The target is a TrkA-C domain-containing protein from Prevotellaceae.

Target sequence: MSSSWFIVLGEMSVLFICLYWYLQHNHERKFAVVIEHDSIEGLTLGKVEELISRRFVVREIRLADSSNCIVHPDDDTVLHHGDHLLIQARPHEIEPIIAFLGQRENTTK

Starting antibody Fv, with VH and VL each numbered sequentially: VH: QVQLQQPGAELVKPGASVRLSCKASGYTFTSYFMYWVRQRPGQGLQSIGGILPRNGATNFNERFKTKATLTVDKSSSIAYLQLNSLTSEDSAVYYCTRVGTYETPGALDYWGQGTLVTVSA VL: DIQMTQTTSSLSASLGDRVTISCRASQDVLNFLNWYQQKPDGTVKLLIYYTTNLASGVSSRFSGSGSGTDYSLTIKNLEQEDIATYFCQQWLQLTRTFGGGTKLEIK

A model of the two together, with the target as the first chain:
């Protein structure tokens, strides 16, 4: 009777640890990228999303040629070399997205 | 109608510099990266880097960072590749090519005929 | 840098044949792969972009396929004008890298 109870508690602790690890690995993260890939110049955000097979959301764009910032850019927004994108994606998507778009921006800017 | 015109050949001495030209026509020069590719005799193609004429931004293959300088003259639609401190290893054909955008994203969609650079002692 | 390998440096075939040229990347290039034709006189043109799309004016005898690290260019019904060296090239990374080329000769 009491040993059955300890076994049940042990199994629930393992399930909680597994769930915690799953959530940590799938929690969406925000990161910044500077557009450096020459192939992106002049493309719309929608076209770039079509080229990348990864799921992500661009939250903000800080324009290279001005101090202006576009919040919640639409798919028709044209991207230029040097633009700074604030992106939200799951952890396993981050490196492929950076590798294509350009260079990860350090947060201490 | 897109055309990239390059001189056919350049003969230079070791230790000198050379500036290769690429005259673009048939498209909006400032809107596309111009890219440069090298081919040594009997070998494959090797990326040098590219320049965006609108703002002069460059992307270089790390191996060419000190060897090469990219510039443009927007008013005449000419891109330039300058090669410094030439050695026999720099003897090659040098191509300019345009980086495609909307229709051919990521592709080098139009190519110049190439300039043969010969570095002769 | 991503290395592109074309293990066959030279290929000989007859007119009318079907040939396949292989290209392997050192890592997944996510179909960001192009094919170029270099004629014997040195002129270069784009054949295939983004693994499968024919460039403008390119014969439908050319086709591309593949995914991940393994890609192929197929040429059907070989013609004399197909004598050339064929290069694959990845554009996933900022520095584009090319395969070593496959020279195609007609018997």
């Amino acid at each position: 009777m009491s040993s059955s109870w300890f076994i049940v508690l042990g199994e629930m602790s393992v399930l909680f640890i597994c769930l915690y690890w799953y959530l940590q690995h799938n929690h969406e993260r925000k990161f910044a990228v500077v557009i450096e890939h020459d192939s992106i110049e002049g493309l719309t955000l929608g076209k770039v999303e079509e080229l990348i097979s990864r799921r992500f959301v661009v939250r903000e764009i800080r324009l290279a040629d001005s101090s202006n910032c576009i919040v919640h850019p639409d798919d028709d927004t044209v991207l230029h070399h040097g633009d700074h994108l604030l992106i939200q994606a799951r952890p396993h998507e981050i490196e492929p997205i950076i590798a294509f778009l350009g260079q990860r921006e350090n947060t201490t800017k | 109608q897109v055309q990239l015109q390059q001189p056919g050949a350049e003969l230079v001495k070791p230790g000198a510099s050379v500036r290769l030209s690429c005259k673009a026509s048939g498209y909006t020069f400032t809107s596309y990266f111009m890219y440069w590719v090298r081919q040594r005799p009997g070998q494959g193609l090797q990326s040098i880097g590219g320049i965006l004429p609108r703002n002069g931004a460059t992307n270089f293959n790390e191996r060419f960072k000190t060897k090469a300088t990219l510039t443009v003259d927007k008013s005449s639609s000419i891109a330039y590749l300058q090669l410094n401190s030439l050695t026999s290893e720099d003897s090659a054909v040098y191509y300019c090519t345009r980086v495609g955008t909307y229709e051919t994203p990521g592709a080098l969609d139009y190519w110049g005929q190439g300039t043969l650079v010969t570095v002769s002692a | 840098d991503i290395q592109m390998t074309q293990t066959t440096s030279s290929l000989s075939a007859s007119l009318g044949d079907r040939v396949t040229i292989s290209c392997r990347a050192s890592q997944d290039v996510l179909n960001f792969l192009n094919w170029y034709q270099q004629k014997p006189d040195g002129t270069v043109k784009l054949l295939i972009y983004y693994t499968t799309n024919l460039a403008s004016g390119v014969s439908s005898r050319f086709s591309g396929s593949g995914s991940g690290t393994d890609y192929s260019l197929t040429i059907k019904n070989l013609e004399q004008e197909d004598i050339a060296t064929y290069f694959c090239q990845q554009w996933l990374q900022l520095t584009r890298t090319f395969g070593g080329g496959t020279k195609l000769e007609i018997k």

All structures and outcomes here are computed predictions, with no experiment behind them.

Problem: What do VH N55->T and VL L92->F do to the starting design?

Solution: The modelled interface improves, and this becomes the working design. In CDR-L3, VL F92 keeps the backbone hydrogen bond to target H37 and extends its packing from F100 to A99, plausibly because a ring covers more of that helix. VH N55 only grazed target H81, and threonine makes no lasting contact. Neither substitution can be credited separately.

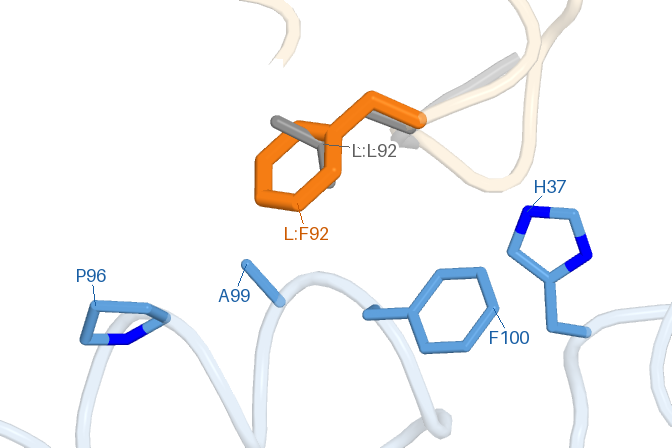
VL L92->F beside target H37, P96, A99 and F100, with the old side chain gray, the new one orange and target residues blue. Throughout, dashed lines are the polar contacts of just the one model drawn; the description keeps to bonds found in a majority of the models.

Problem: How do VH F33->Y and VL W91->H fare together?

Solution: The pair scores below the working design. VH Y33 still packs against target D38 and E41 but loses H81. VL H91 retains the backbone hydrogen bond to target H37, yet the smaller, more polar ring gives up tryptophan's packing on S39, L51 and F100. Either loss could matter.

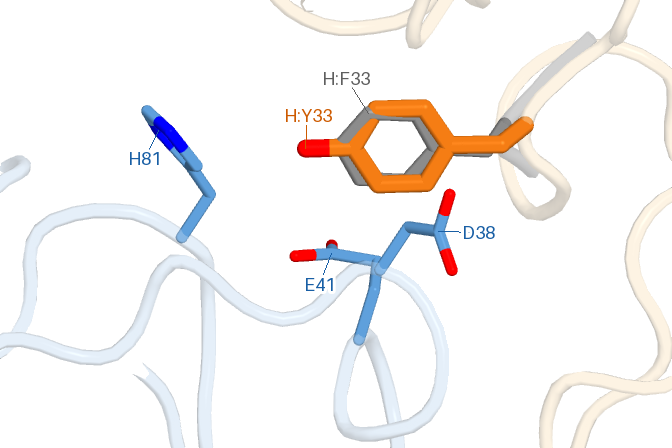
VH F33->Y with target D38, E41 and H81.

Problem: What follows from VH N59->F and VH V99->I?

Solution: The modelled interface deteriorates sharply. VH N59 in CDR-H2 hydrogen-bonded to the backbone of target E36, which a phenyl ring cannot do. VH I99 packs on target D38 as valine did. The lost bond is the more visible cause, though crowding by isoleucine is possible.

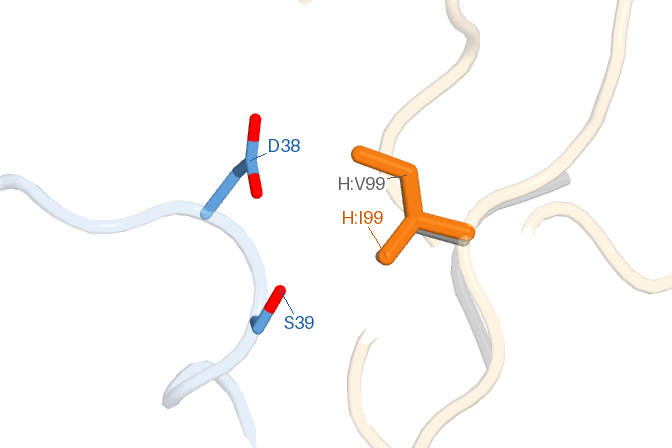
VH V99->I with target D38 and S39.

Problem: Is there a place for VH P105->R in CDR-H3?

Solution: This variant scores far below the working design. VH P105 rested against target L51, whereas arginine leaves the antibody without a reliable pose. A long, charged side chain probably suits this hydrophobic spot poorly, and the loop may also need proline's rigidity.

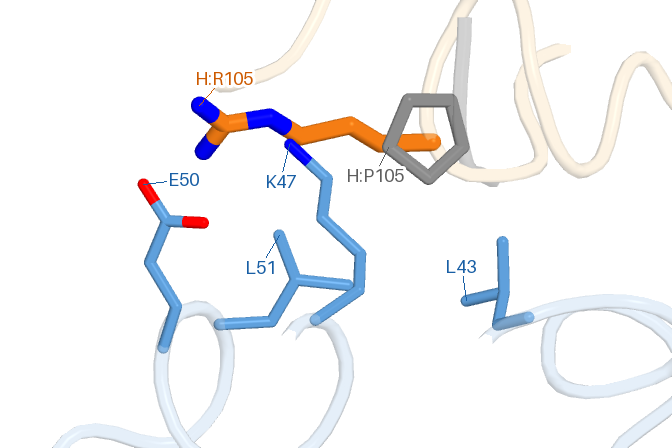
VH P105->R laid onto the earlier pose, with target L43, K47, E50 and L51.

Problem: What does VL T95->P do in CDR-L3?

Solution: It scores above the working design and is carried forward. Neither residue holds a steady contact with the target, but the neighbors shift. VL Q93 trades a backbone hydrogen bond to target H37 for packing on A99, and VL L94 moves from target E36 to D38. Proline may help by settling the loop's shape.

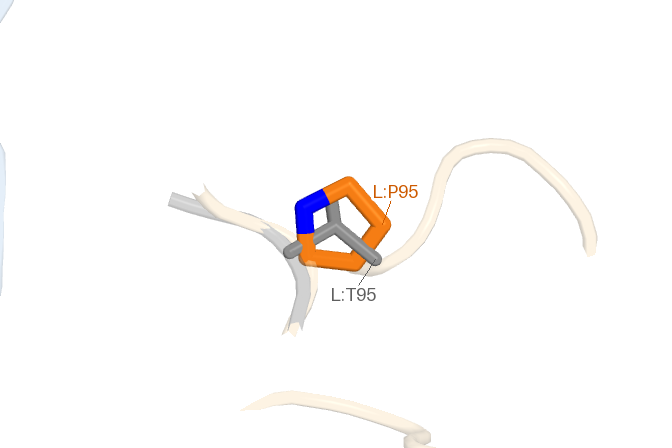
VL T95->P, with no target residue near enough to draw.

Problem: What happens with VH P105->Y and VL F92->V?

Solution: The modelled interface deteriorates greatly. VH Y105 lies against target K47 instead of L51. VL V92 only brushes the target, where phenylalanine packed on P96, A99 and F100 and hydrogen-bonded through its backbone to H37. Valine seems too short, and tyrosine may be too bulky.

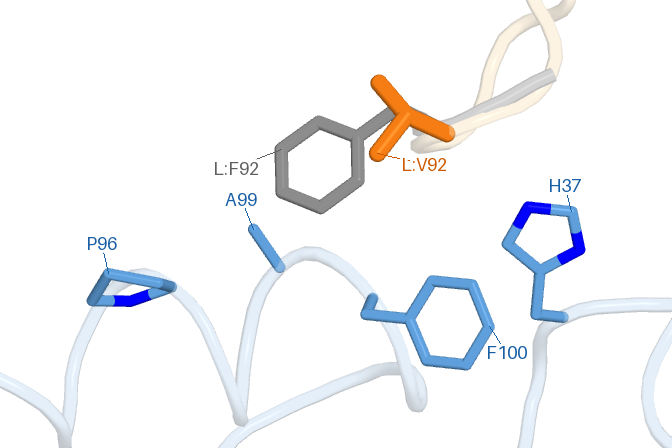
VL F92->V with target H37, P96, A99 and F100.

Problem: How does VL Q93->R compare?

Solution: It scores level with the working design, so glutamine stays. Arginine exchanges packing on target A99 for a salt bridge with E95. An exposed charge pair competes with water, which may explain why the trade brings no gain.

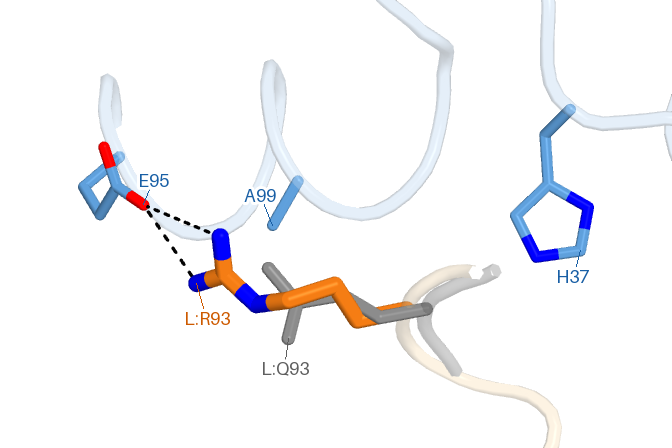
VL Q93->R with target H37, E95 and A99.

Problem: What comes of VH R54->Y with VL L94->F?

Solution: The result scores below the working design. VH R54 in CDR-H2 formed a salt bridge with target E41 and a hydrogen bond with H80, and uncharged tyrosine keeps neither. VL F94 merely skims target H37 and D38, where leucine packed. New contacts from VH Y35 and N59 apparently do not compensate.

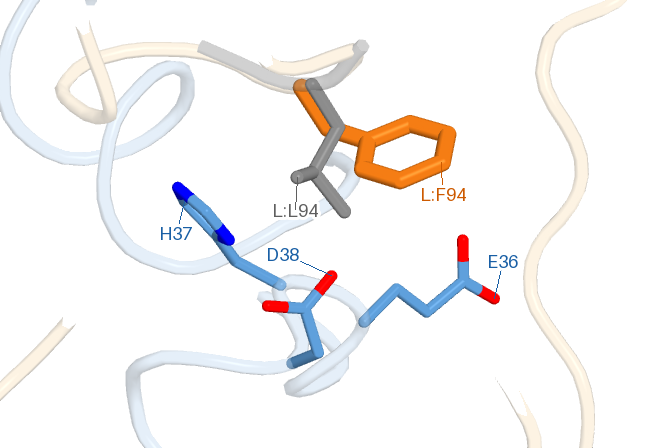
VL L94->F with target E36, H37 and D38.

Problem: And if VL L94->F accompanies VL F92->L?

Solution: The modelled interface deteriorates. VL L92 keeps only target F100, losing P96, A99 and the bond to H37. VL F94 now packs on target H37 and makes a backbone hydrogen bond to it, but misses D38. This fits a preference for the ring at VL 92, without isolating it.

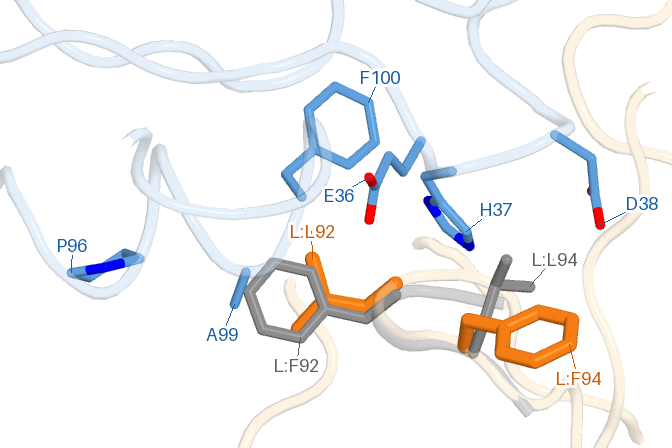
VL F92->L and L94->F with target E36, H37, D38, P96, A99 and F100.

Problem: What is the effect of VH R54->S and VL L94->S?

Solution: The two serines score below the working design. VH S54 lacks the charge and reach to hold target E41 and H80, and VL S94 gives up leucine's packing on target H37 and D38. Both larger and smaller replacements have now fallen short at these positions, though always in paired substitutions.

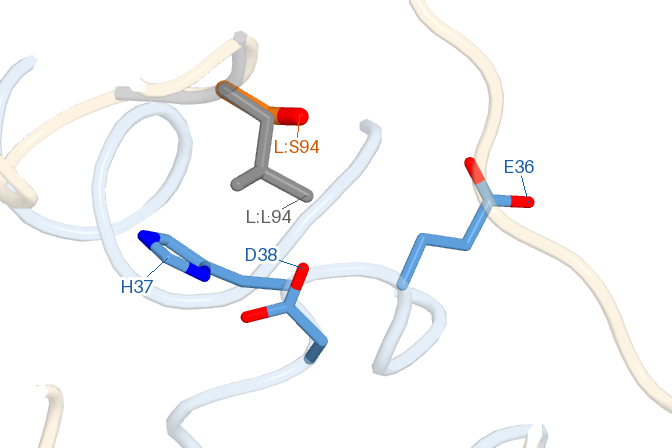
VL L94->S with target E36, H37 and D38.

Problem: Where do VH Y102->A and VL R96->I lead?

Solution: The modelled interface deteriorates markedly. VH A102 hardly reaches target L43 and K47, on which tyrosine packed. VL I96 loses arginine's salt bridge to target D38 and hydrogen bond to S39. Depriving that aspartate of its positive partner is probably costly, even though VH Y35 now hydrogen-bonds to it.

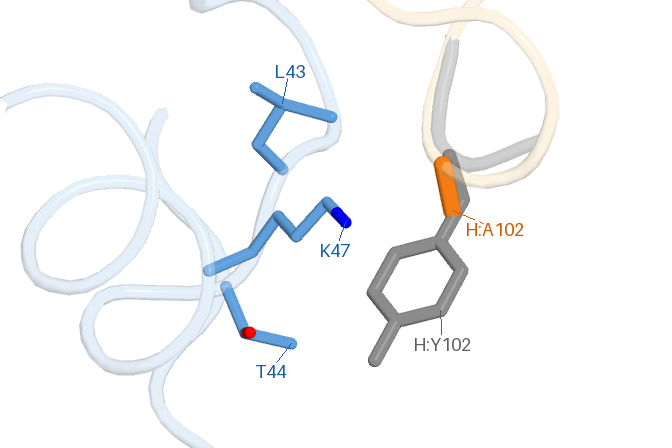
VH Y102->A with target L43, T44 and K47.

Problem: What about VH T101->G with VL L30->E?

Solution: The pair scores above the working design, and both are kept. In CDR-L1, VL L30 scarcely met target R54, whereas glutamate forms a salt bridge with it. VH 101 is marginal to the interface before and after. The charge pair is the likelier explanation, though glycine's flexibility may contribute, and the gain comes despite VL F92 losing its bond to target H37.

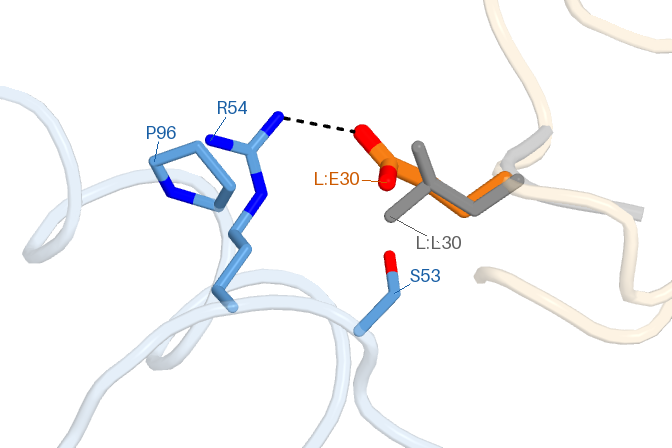
VL L30->E with target S53, R54 and P96.

Problem: How does the design respond to VH F33->K and VL L94->V?

Solution: It scores far below the working design, and no dependable pose emerges. VH F33 in CDR-H1 packed on target D38, E41 and H81, and VL L94 on H37 and D38. Lysine might seem suited to the acidic residues, but it removes a flat packing surface, while valine shortens the reach. Without a pose, the cause stays uncertain.

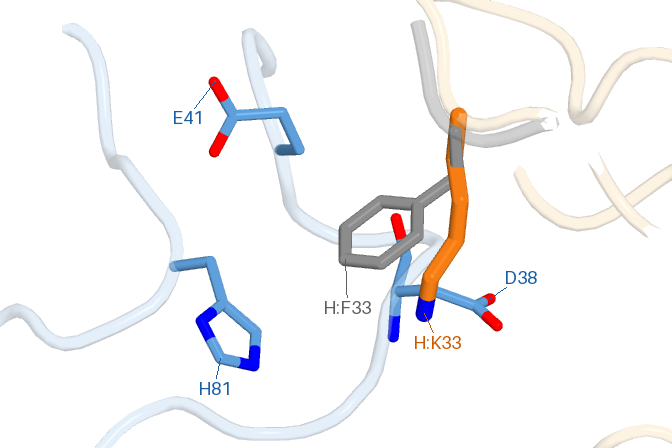
VH F33->K laid onto the earlier pose, with target D38, E41 and H81.

Problem: What do VH Y102->Q and VL W91->I bring?

Solution: The modelled interface improves, giving a new working design. VH Y102 packed on target K47. Glutamine keeps that contact, adds packing on T44, and hydrogen-bonds to both its backbone and side chain. VL I91 preserves the backbone bond to target H37 but sheds the packing on S39, L51 and F100. Tryptophan is therefore dispensable here, perhaps because the new polar contacts outweigh its loss.

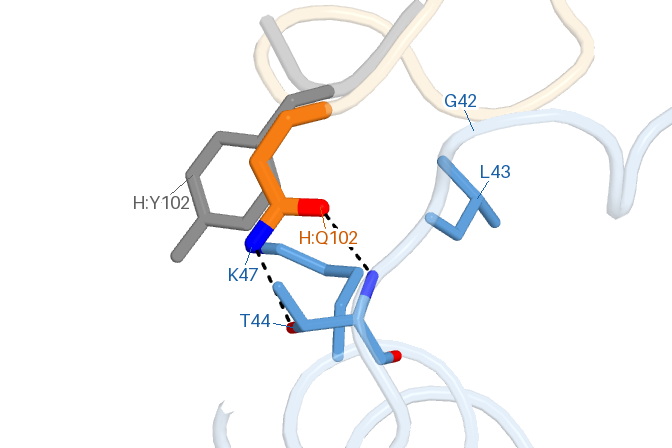
VH Y102->Q with target G42, L43, T44 and K47.

Problem: How do VH L52->F and VH Q102->P compare?

Solution: They score below the working design. VH F52 adds target H81 to leucine's contact with E41, but VH F33 loses E41 and VH R54 loses H80. VH P102 packs only on target L43. Proline has no amide side chain to bond with target T44, which may account for the decline.

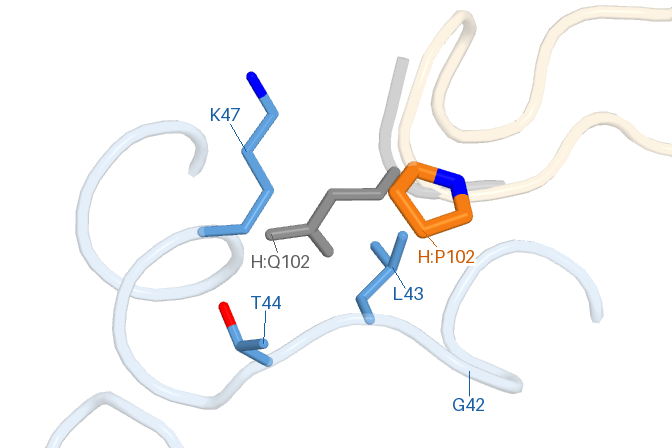
VH Q102->P with target G42, L43, T44 and K47.

Problem: Does VH S31->D in CDR-H1 make a difference?

Solution: The modelled interface is essentially unchanged, and serine stays. Both residues only graze target E41, so the added negative charge is probably too distant to matter.

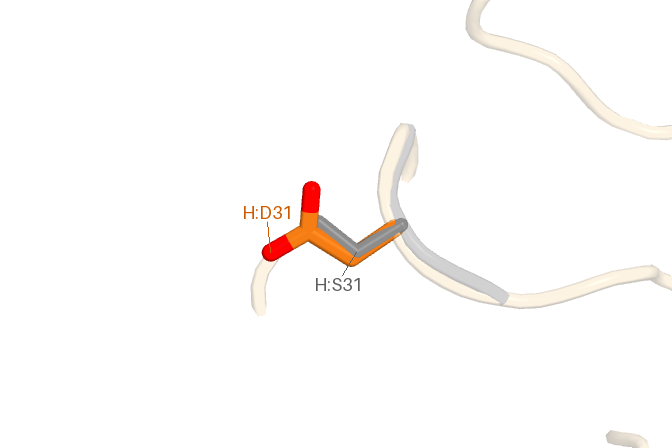
VH S31->D, with no target residue near enough to draw.

Problem: What results from VH G106->K and VL F32->W?

Solution: The variant scores far below the working design and finds no trustworthy pose. VH G106 lay lightly against target S39, while VL F32 packed on target L51, I52 and F100. Both substitutions add bulk, so crowding is plausible, but either could be responsible.

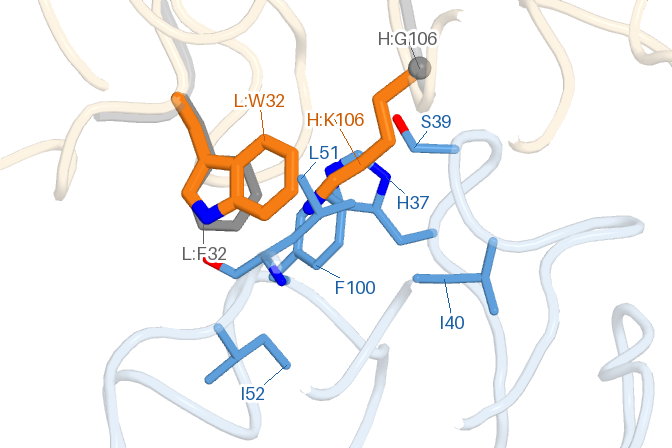
VL F32->W and VH G106->K laid onto the earlier pose, with target H37, S39, I40, L51, I52 and F100.

The best design comes from the round that introduced VH Y102->Q and VL W91->I. It also carries VH N55->T and T101->G, and VL L30->E, L92->F and T95->P. It scores far above the start, with a confidently predicted interface.

Final sequence: VH: QVQLQQPGAELVKPGASVRLSCKASGYTFTSYFMYWVRQRPGQGLQSIGGILPRTGATNFNERFKTKATLTVDKSSSIAYLQLNSLTSEDSAVYYCTRVGGQETPGALDYWGQGTLVTVSA VL: DIQMTQTTSSLSASLGDRVTISCRASQDVENFLNWYQQKPDGTVKLLIYYTTNLASGVSSRFSGSGSGTDYSLTIKNLEQEDIATYFCQQIFQLPRTFGGGTKLEIK

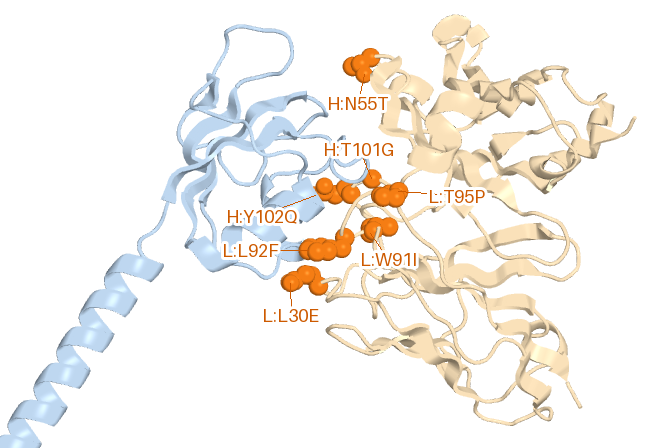
The final complex, with the target pale blue, the binder pale orange and side chains that differ from the start as orange spheres.

On the target's loops, the predictions favor matched charges and hydrogen bonds. VL R96 pairs with target D38 and S39, VH R54 with target E41 and H80, and VL E30 with target R54 and S53. Amides serve at VH N59, now bonded to target D38, and at VH Q102, bonded to target T44. VH F33, VH L52 and VL L94 supply nonpolar packing around these bonds, while VL I91 holds target H37 through its backbone.

Around the target's helices, the predictions favor well-fitted hydrophobic side chains: VH P105 against target L43, K47 and L51, VL F32 against target L51, I52 and F100, and VL F92 against target P96 and A99. VL Y50 also packs on target L51 and bonds to its backbone, and proline is preferred just outside the interface at VL 95.

The predictions argue most directly against arginine at VH 105. Paired substitutions also caution against added bulk at VH 105, VH 106 or VL 32, smaller residues at VL 92, replacing VH F33 or VL L94, and removing the polar partners of target D38, E41 and T44. Extra charge at VH 31 or VL 93 brings no predicted benefit.